# Tuning a nanobody against a bacterial nucleotidyltransferase

The starting design is a nanobody (VHH) that rests all three CDR loops and part of its framework against the target, a bacterial nucleotidyltransferase. Nothing here is measured: every structure and outcome is computed.

Target sequence: MKIHIDKKALAEFCRRHRIRKLAFFGSVLRDDFGPASDVDVLVEFESGARVGLIRLAGIENELSELLGRKVDLNTPGCLSPYFRDEVLREAEVVHEQA

Starting design: EVQLVESGGGLVQAGGSLRLSCAASGFISRFKEMTWYRQAPGKEREWVAAILGSGYTGYADSVKGRFTISRDNSKNTVYLQMNSLKPEDTAVYYCNVEEWVGADSLYEYWGQGTQVTVSS

Predicted starting complex, target first:
């Protein structure tokens, strides 16, 4: 992991936004992560959570502030099937509800 | 409202190169995933390569090392650089773009396709 993560702050963020699972993928996990790199994040919301486009943008912006880097927020349902499988295999989970 | 136009296809000999383009109308910053698919006659549509807004890319095993996907937001265009082409790459290539409308819902846009023919 190429960024510092405040695990307590992240868990509180996920709780507030009904995020069941949060994972990182892409360059943030690799040596090619640089100062201008965006952070690729995969989130799964709680069953029954209804999250529209405006709320998604707000969540993305708040997470970017928390991490100090621009976040590109993704959900599994909005990735193409083959690409989703590759992302899920690579992703490093940093928050998950029991 | 979003229209995708592919171009750059054609006839090429094996070992050759082509560069496909997919020009999009509208705000390219709305698009979360841009994908190239291909379909050969009598075969199912095959995922080829994808790129996210962050620049994160993925490739099918059959094209890794030979194809490169990229995007130019200033031109609202995504590219597929195809090198070391083989006859089995012969297909109609389609551009697909996904726009989020919610956490579990997206709207898809498809181009009309561009023919790539690789002769031996």
């Amino acid at each position: 992991m190429k960024i510092h993560i405040d695990k307590k702050a992240l868990a509180e963020f996920c709780r507030r936004h009904r995020i069941r699972k949060l994972a990182f993928f892409g360059s943030v996990l690799r040596d090619d992560f640089g100062p201008a790199s965006d952070v690729d994040v995969l989130v799964e919301f709680e069953s029954g959570a209804r999250v529209g486009l405006i709320r998604l943008a707000g969540i993305e912006n708040e997470l970017s502030e928390l991490l100090g880097r621009k976040v590109d927020l993704n959900t599994p349902g909005c990735l193409s099937p083959y690409f989703r499988d590759e992302v899920l295999r690579e992703a490093e989970v940093v928050h998950e509800q029991a | 409202e979003v229209q995708l136009v592919e171009s750059g296809g054609g006839l090429v000999q094996a070992g050759g190169s082509l560069r496909l383009s997919c020009a999009a109308s509208g705000f390219i910053s709305r698009f979360k995933e841009m994908t190239w698919y291909r379909q050969a006659p009598g075969k199912e549509r095959e995922w080829v390569a994808a790129i996210l807004g962050s620049g994160y890319t993925g490739y099918a095993d059959s094209v890794k090392g030979r194809f490169t996907i990229s995007r130019d937001n200033s031109k609202n265009t995504v590219y597929l650089q195809m090198n070391s082409l083989k006859p089995e790459d012969t297909a109609v290539y389609y551009c697909n773009v996904e726009e989020w409308v919610g956490a579990d819902s997206l709207y898809e846009y498809w181009g009309q396709g561009t023919q790539v023919t690789v002769s031996s």

Numbering runs sequentially along each chain, without an antibody scheme. In CDR1, K32 forms salt bridges with target E60 and D72, and E33 hydrogen-bonds to target S80. Framework W47 and CDR2 residues A50, L52 and Y56 surround target F83, while binder S54 hydrogen-bonds to target D40. In CDR3, W100 and A103 meet target L56, and L106 meets target C78.

Each variant is made from the parent sequence, the best design so far, and compared with it. Replacements carry forward only when the variant improves on it.

## Variant 1

Does K32Q/A103S/D104E improve predicted binding over the parent sequence?

Result: No, predicted binding declines sharply. The parent's K32 salt bridges depend on a charge that glutamine lacks, but the variant has no reliable modelled position, so the cause is unclear.

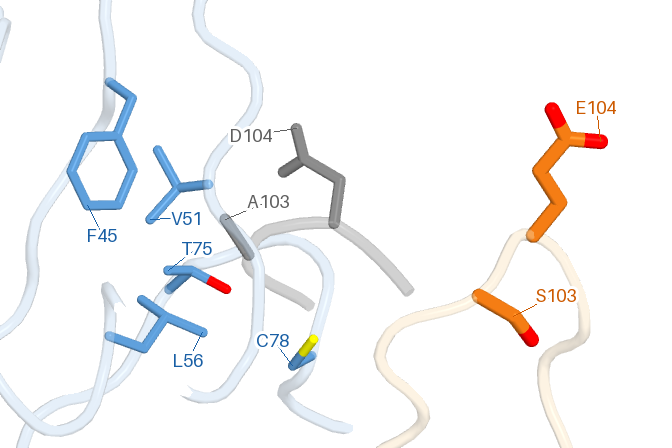
A103S/D104E laid onto the parent's pose near target V51, L56 and C78, with old side chains gray, new ones orange and target residues blue. The close-ups each come from a single predicted structure, whose polar contacts are dashed; some don't hold up in repeat predictions, and the text doesn't count them.

## Variant 2

With V101I/G102D/A103S, is the binder expected to become less sticky?

Result: No, it is predicted to be about equally sticky. D102 gains a salt bridge to target R50, and S103 adds a hydrogen bond to the target's V51 backbone. Lost packing by binder E33 and W47 may offset these gains.

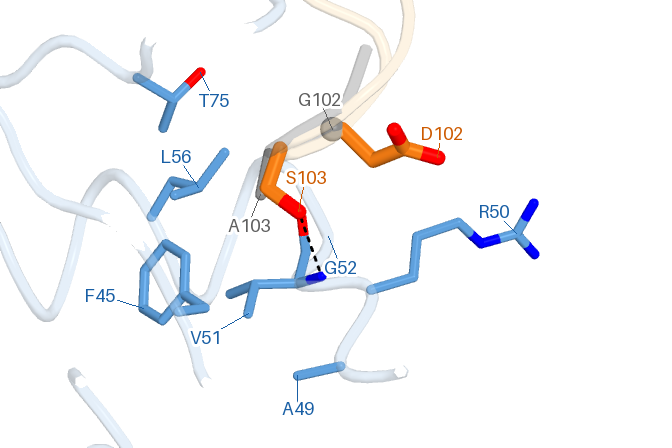
A103S/G102D with target F45, R50 and V51.

## Variant 3

Should A50F/A103G/D104F let the binder engage the target more strongly?

Result: No, far less strongly in the prediction, and no dependable complex emerges. Phenylalanine may crowd target F83 where binder A50 fits, while G103 lacks the methyl group that meets target F45 and L56.

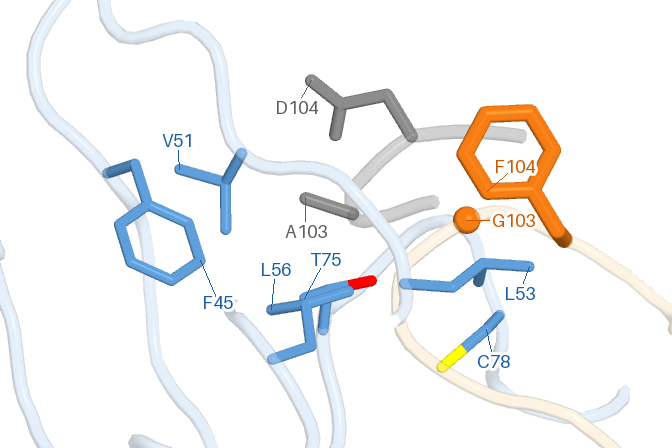
A103G/D104F with target F45, L56 and C78.

## Variant 4

Is A50L/W100F/V101I predicted to bind more strongly?

Result: No, it is predicted to bind far more weakly. Its placement is uncertain. Possible causes are extra bulk beside target F83 and a smaller ring where binder W100 spreads across target L56, L73 and C78.

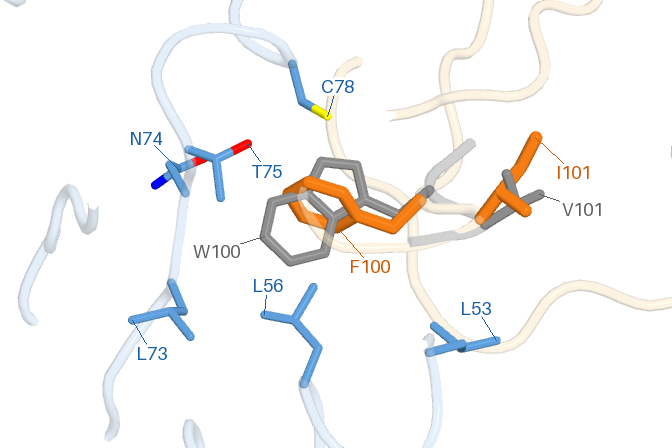
W100F/V101I with target L53, L56 and C78.

## Variant 5

How does L52T/Y59W/G102Y compare with the parent sequence?

Result: It probably underperforms by a wide margin, and cannot be placed reliably. Small, polar threonine may poorly replace L52 against hydrophobic target F25, L79 and F83, though either new aromatic ring could also interfere.

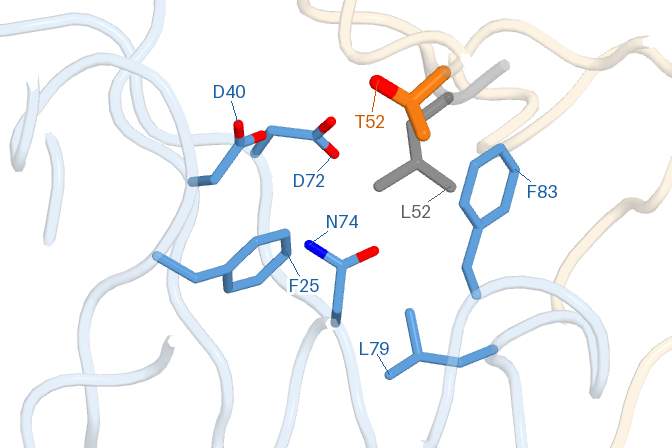
L52T with target F25, L79 and F83.

## Variant 6

Does S54A/W100R/V101I improve predicted binding?

Result: No, predicted binding falls steeply. Alanine lacks the hydroxyl that S54 offers target D40, and arginine lacks W100's broad ring. Without a trustworthy modelled complex, no single replacement can be blamed.

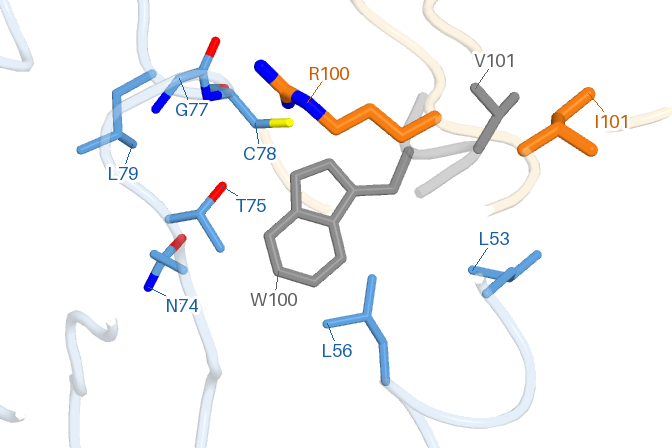
W100R/V101I laid onto the parent's pose near target L53, L56 and C78.

## Variant 7

With E33I/W100Y/A103V, is the binder expected to become less sticky?

Result: Yes, it is predicted to be less sticky. I33 loses the hydrogen bonds to target S80, Y100 covers less surface than tryptophan, and V103 loses the backbone pairing with target V51. Each loss may contribute.

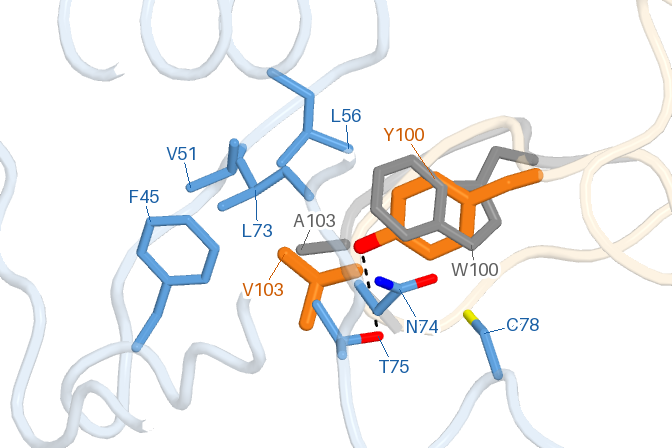
W100Y/A103V with target V51, L56 and C78.

## Variant 8

Should Y56D/V101Y/G102A let the binder engage the target more strongly?

Result: No, predicted engagement is far weaker, with no convincing arrangement. In the parent, Y56 lies against target F25, F83 and V87 and hydrogen-bonds to target E90. Aspartate probably cannot fill that space and may repel the glutamate.

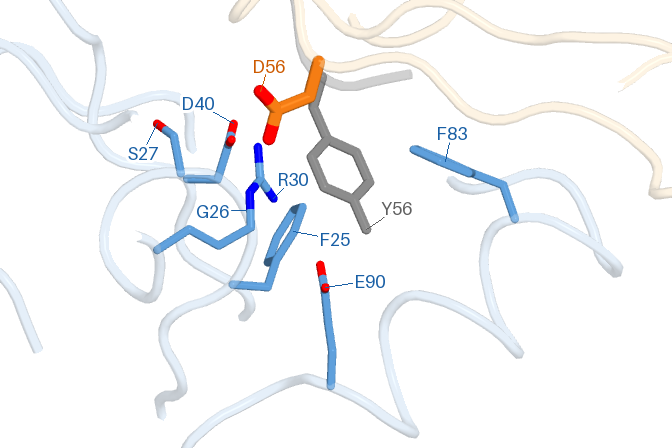
Y56D with target F25, F83 and E90.

## Variant 9

Is W100R/G102D/A103S predicted to bind more strongly?

Result: Yes, it is predicted to bind more strongly and becomes the parent sequence. R100 still rests on target L56 and C78 and adds a hydrogen bond to the target's L73 backbone. D102 pairs with target R50, and S103 bonds to the target's V51 backbone. Variant 2 shares those last two replacements but only ties, suggesting that R100, or keeping V101, makes the difference here.

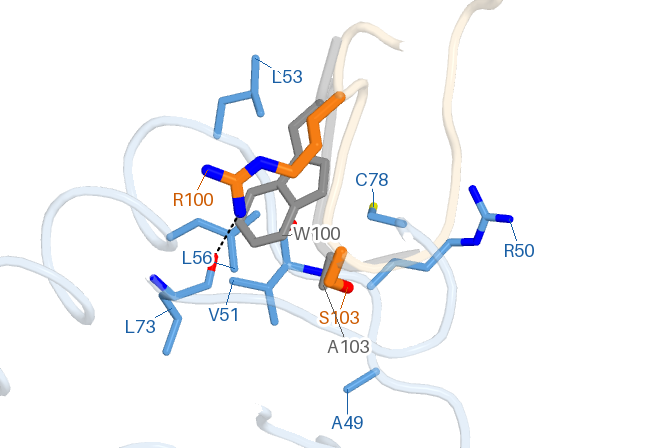
A103S/W100R with target V51, L56 and L73.

## Variant 10

How does K32Q/T57A/D104E compare with the parent sequence?

Result: It probably underperforms. Q32 trades a salt bridge to target D72 and a bond to the target's L73 backbone for a hydrogen bond to target N74. That trade may cost something here, although the other two replacements, at lightly touching positions, could also matter.

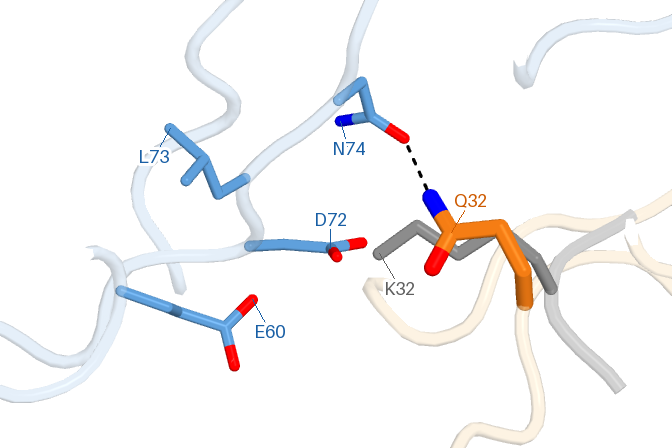
K32Q with target D72, L73 and N74.

## Variant 11

Does Y56K/S103Y/S105M improve predicted binding?

Result: No, predicted binding declines greatly. K56 forms salt bridges with target E86 and E90, but the binder shifts and D102 loses target R50. Y103 leaves the niche formed by target F45, V51 and L56, probably because it is too large.

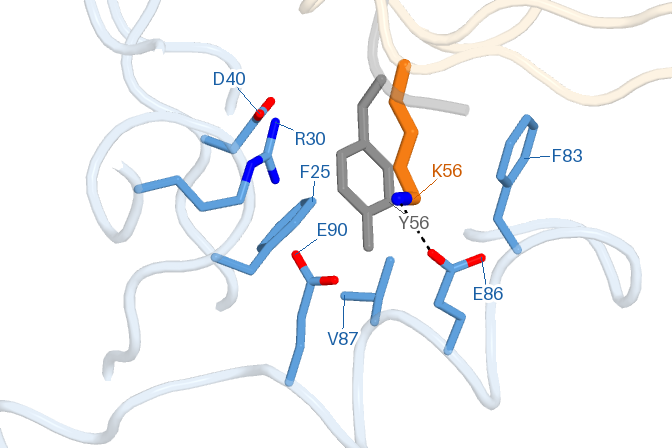
Y56K with target F83, E86 and E90.

## Variant 12

With G53R/D102L/S103R, is the binder expected to become less sticky?

Result: Yes, much less sticky in the prediction. R53 gains a salt bridge to target D72, but L102 loses the one to target R50, and R103 gives up serine's packing and hydrogen bonds. The CDR3 losses apparently dominate.

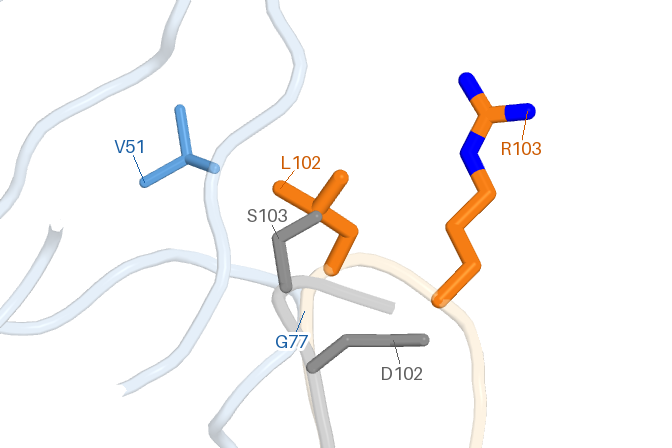
S103R/D102L near target V51 and G77, with the parent laid onto the new pose.

## Variant 13

Should Y56F/T57S/D102F let the binder engage the target more strongly?

Result: No, predicted engagement is far weaker. F56 keeps the ring contacts but cannot hydrogen-bond to target E90, and F102 meets target R50 without a complementary charge. Binder R100 and S103 also lose bonds to the target backbone. Packing alone seems insufficient.

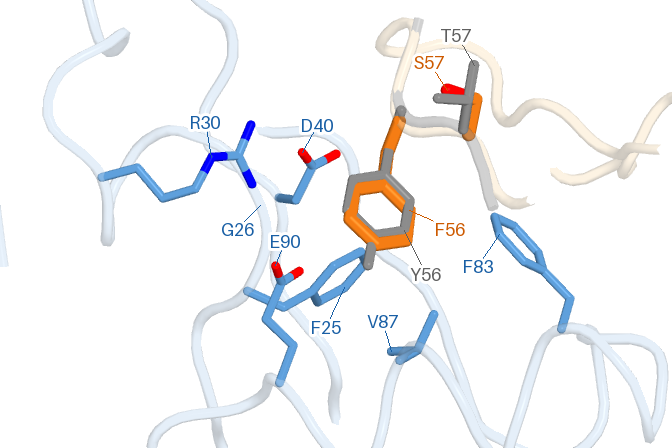
Y56F/T57S with target F25, F83 and E90.

## Variant 14

Is R100E/V101L/S103A predicted to bind more strongly?

Result: No, it is predicted to bind more weakly. E100 loses contact with target L56 and the bond to the target's L73 backbone, while A103 lacks the hydroxyl that reaches target V51. Both losses plausibly matter, since L101 remains peripheral.

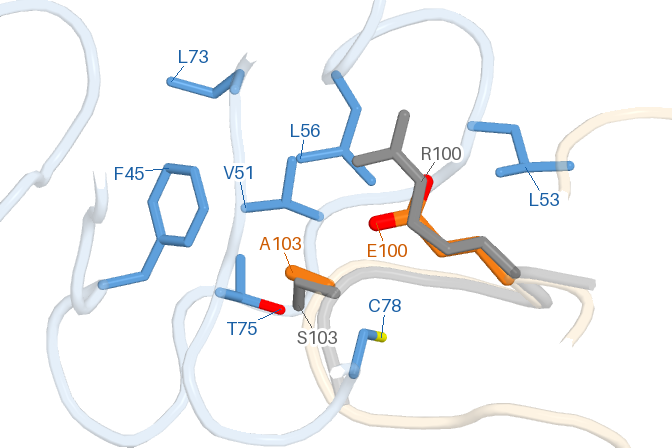
S103A/R100E with target V51, L56 and L73.

## Variant 15

How does K32Q/E98A/L106V compare with the parent sequence?

Result: It probably outperforms the parent sequence, and replaces it. Q32 hydrogen-bonds to target N74 and joins binder V106 against target C78, while A98 gives up only glancing contacts. K32Q also appears in losing variants 1 and 10, so the accompanying replacements seem important.

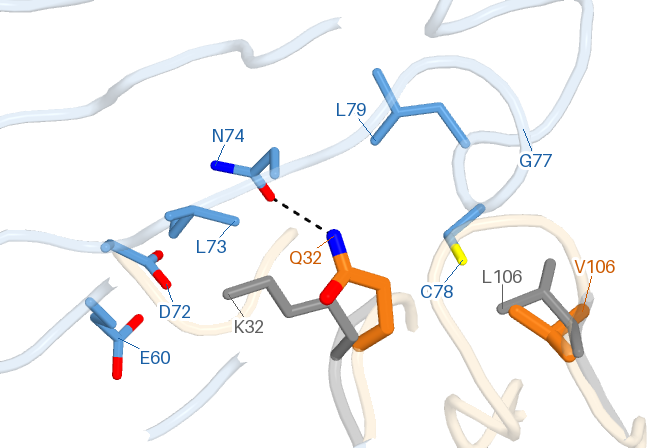
K32Q/L106V with target D72, N74 and C78.

## Variant 16

Does L52F/D104E/V106T improve predicted binding?

Result: No, predicted binding drops sharply. F52 keeps leucine's contacts and also reaches target N74, and T106 stays against target C78. E104 loses the salt bridge that this parent's D104 makes with target R50. Crowding by F52 is possible, but the contacts do not explain so large a drop.

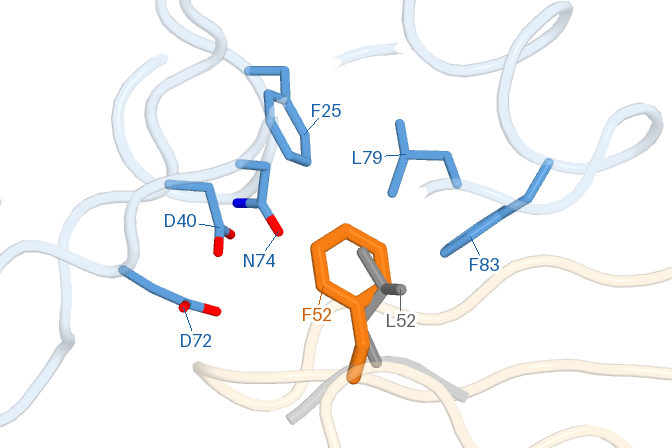
L52F with target F25, N74 and F83.

## Variant 17

With S29Q/G53I/D104E, is the binder expected to become less sticky?

Result: No, it is predicted to be stickier, and these replacements carry forward. Q29 makes no lasting contact, I53 only brushes target D72, and E104 lies against target R50 without a salt bridge. Binder S54 even loses its hydrogen bonds to target D72, so the contacts leave the gain unexplained.

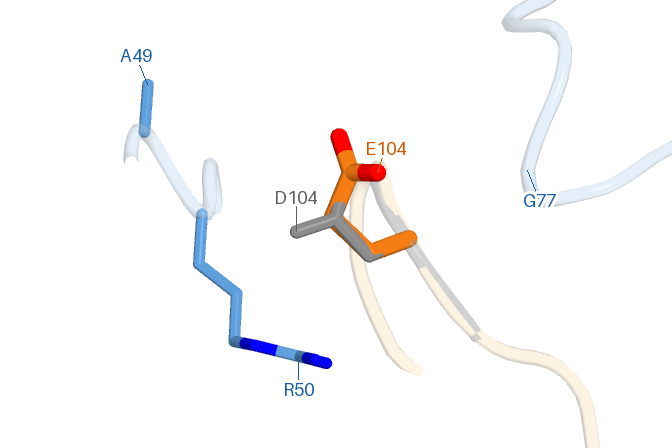
D104E with target A49, R50 and G77.

## What this target wants from a binder

Variant 17 is the best design overall, predicted to bind far better than the start. It carries S29Q/K32Q/G53I/E98A/W100R/G102D/A103S/D104E/L106V.

Final design: EVQLVESGGGLVQAGGSLRLSCAASGFIQRFQEMTWYRQAPGKEREWVAAILISGYTGYADSVKGRFTISRDNSKNTVYLQMNSLKPEDTAVYYCNVAERVDSESVYEYWGQGTQVTVSS

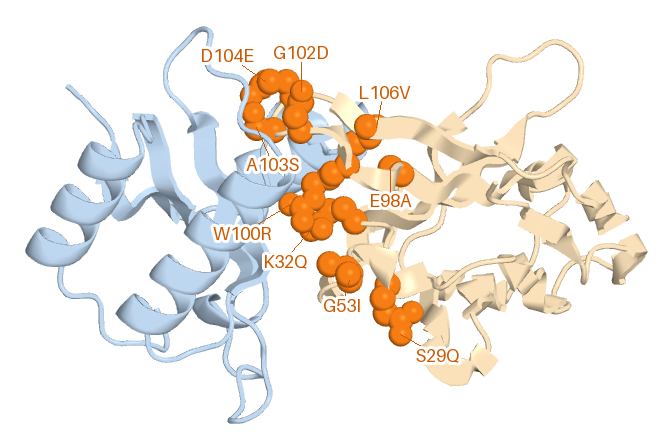
The final complex, with the target pale blue, the binder pale orange and side chains that differ from the start as orange spheres.

Because replacements come in groups, preferences at single positions are inferences. The predictions favor a hydrophobic cluster around target F83, built from binder W47, a small A50, an aliphatic L52 and Y56, whose hydroxyl also reaches target E90. Polar E33 and S54 flank this cluster, hydrogen-bonding to target S80 and D40 respectively.

In CDR3, they favor R100 donating a hydrogen bond to the target's L73 backbone, an acidic D102 facing target R50, and a small, polar S103 bonding to the target's V51 backbone. Hydrophobic V106 covers target C78.

The predictions disfavor variants that enlarge binder position 50, put bulk at 103, replace L52 or Y56, or gain a salt bridge while sacrificing the close fit of CDR3.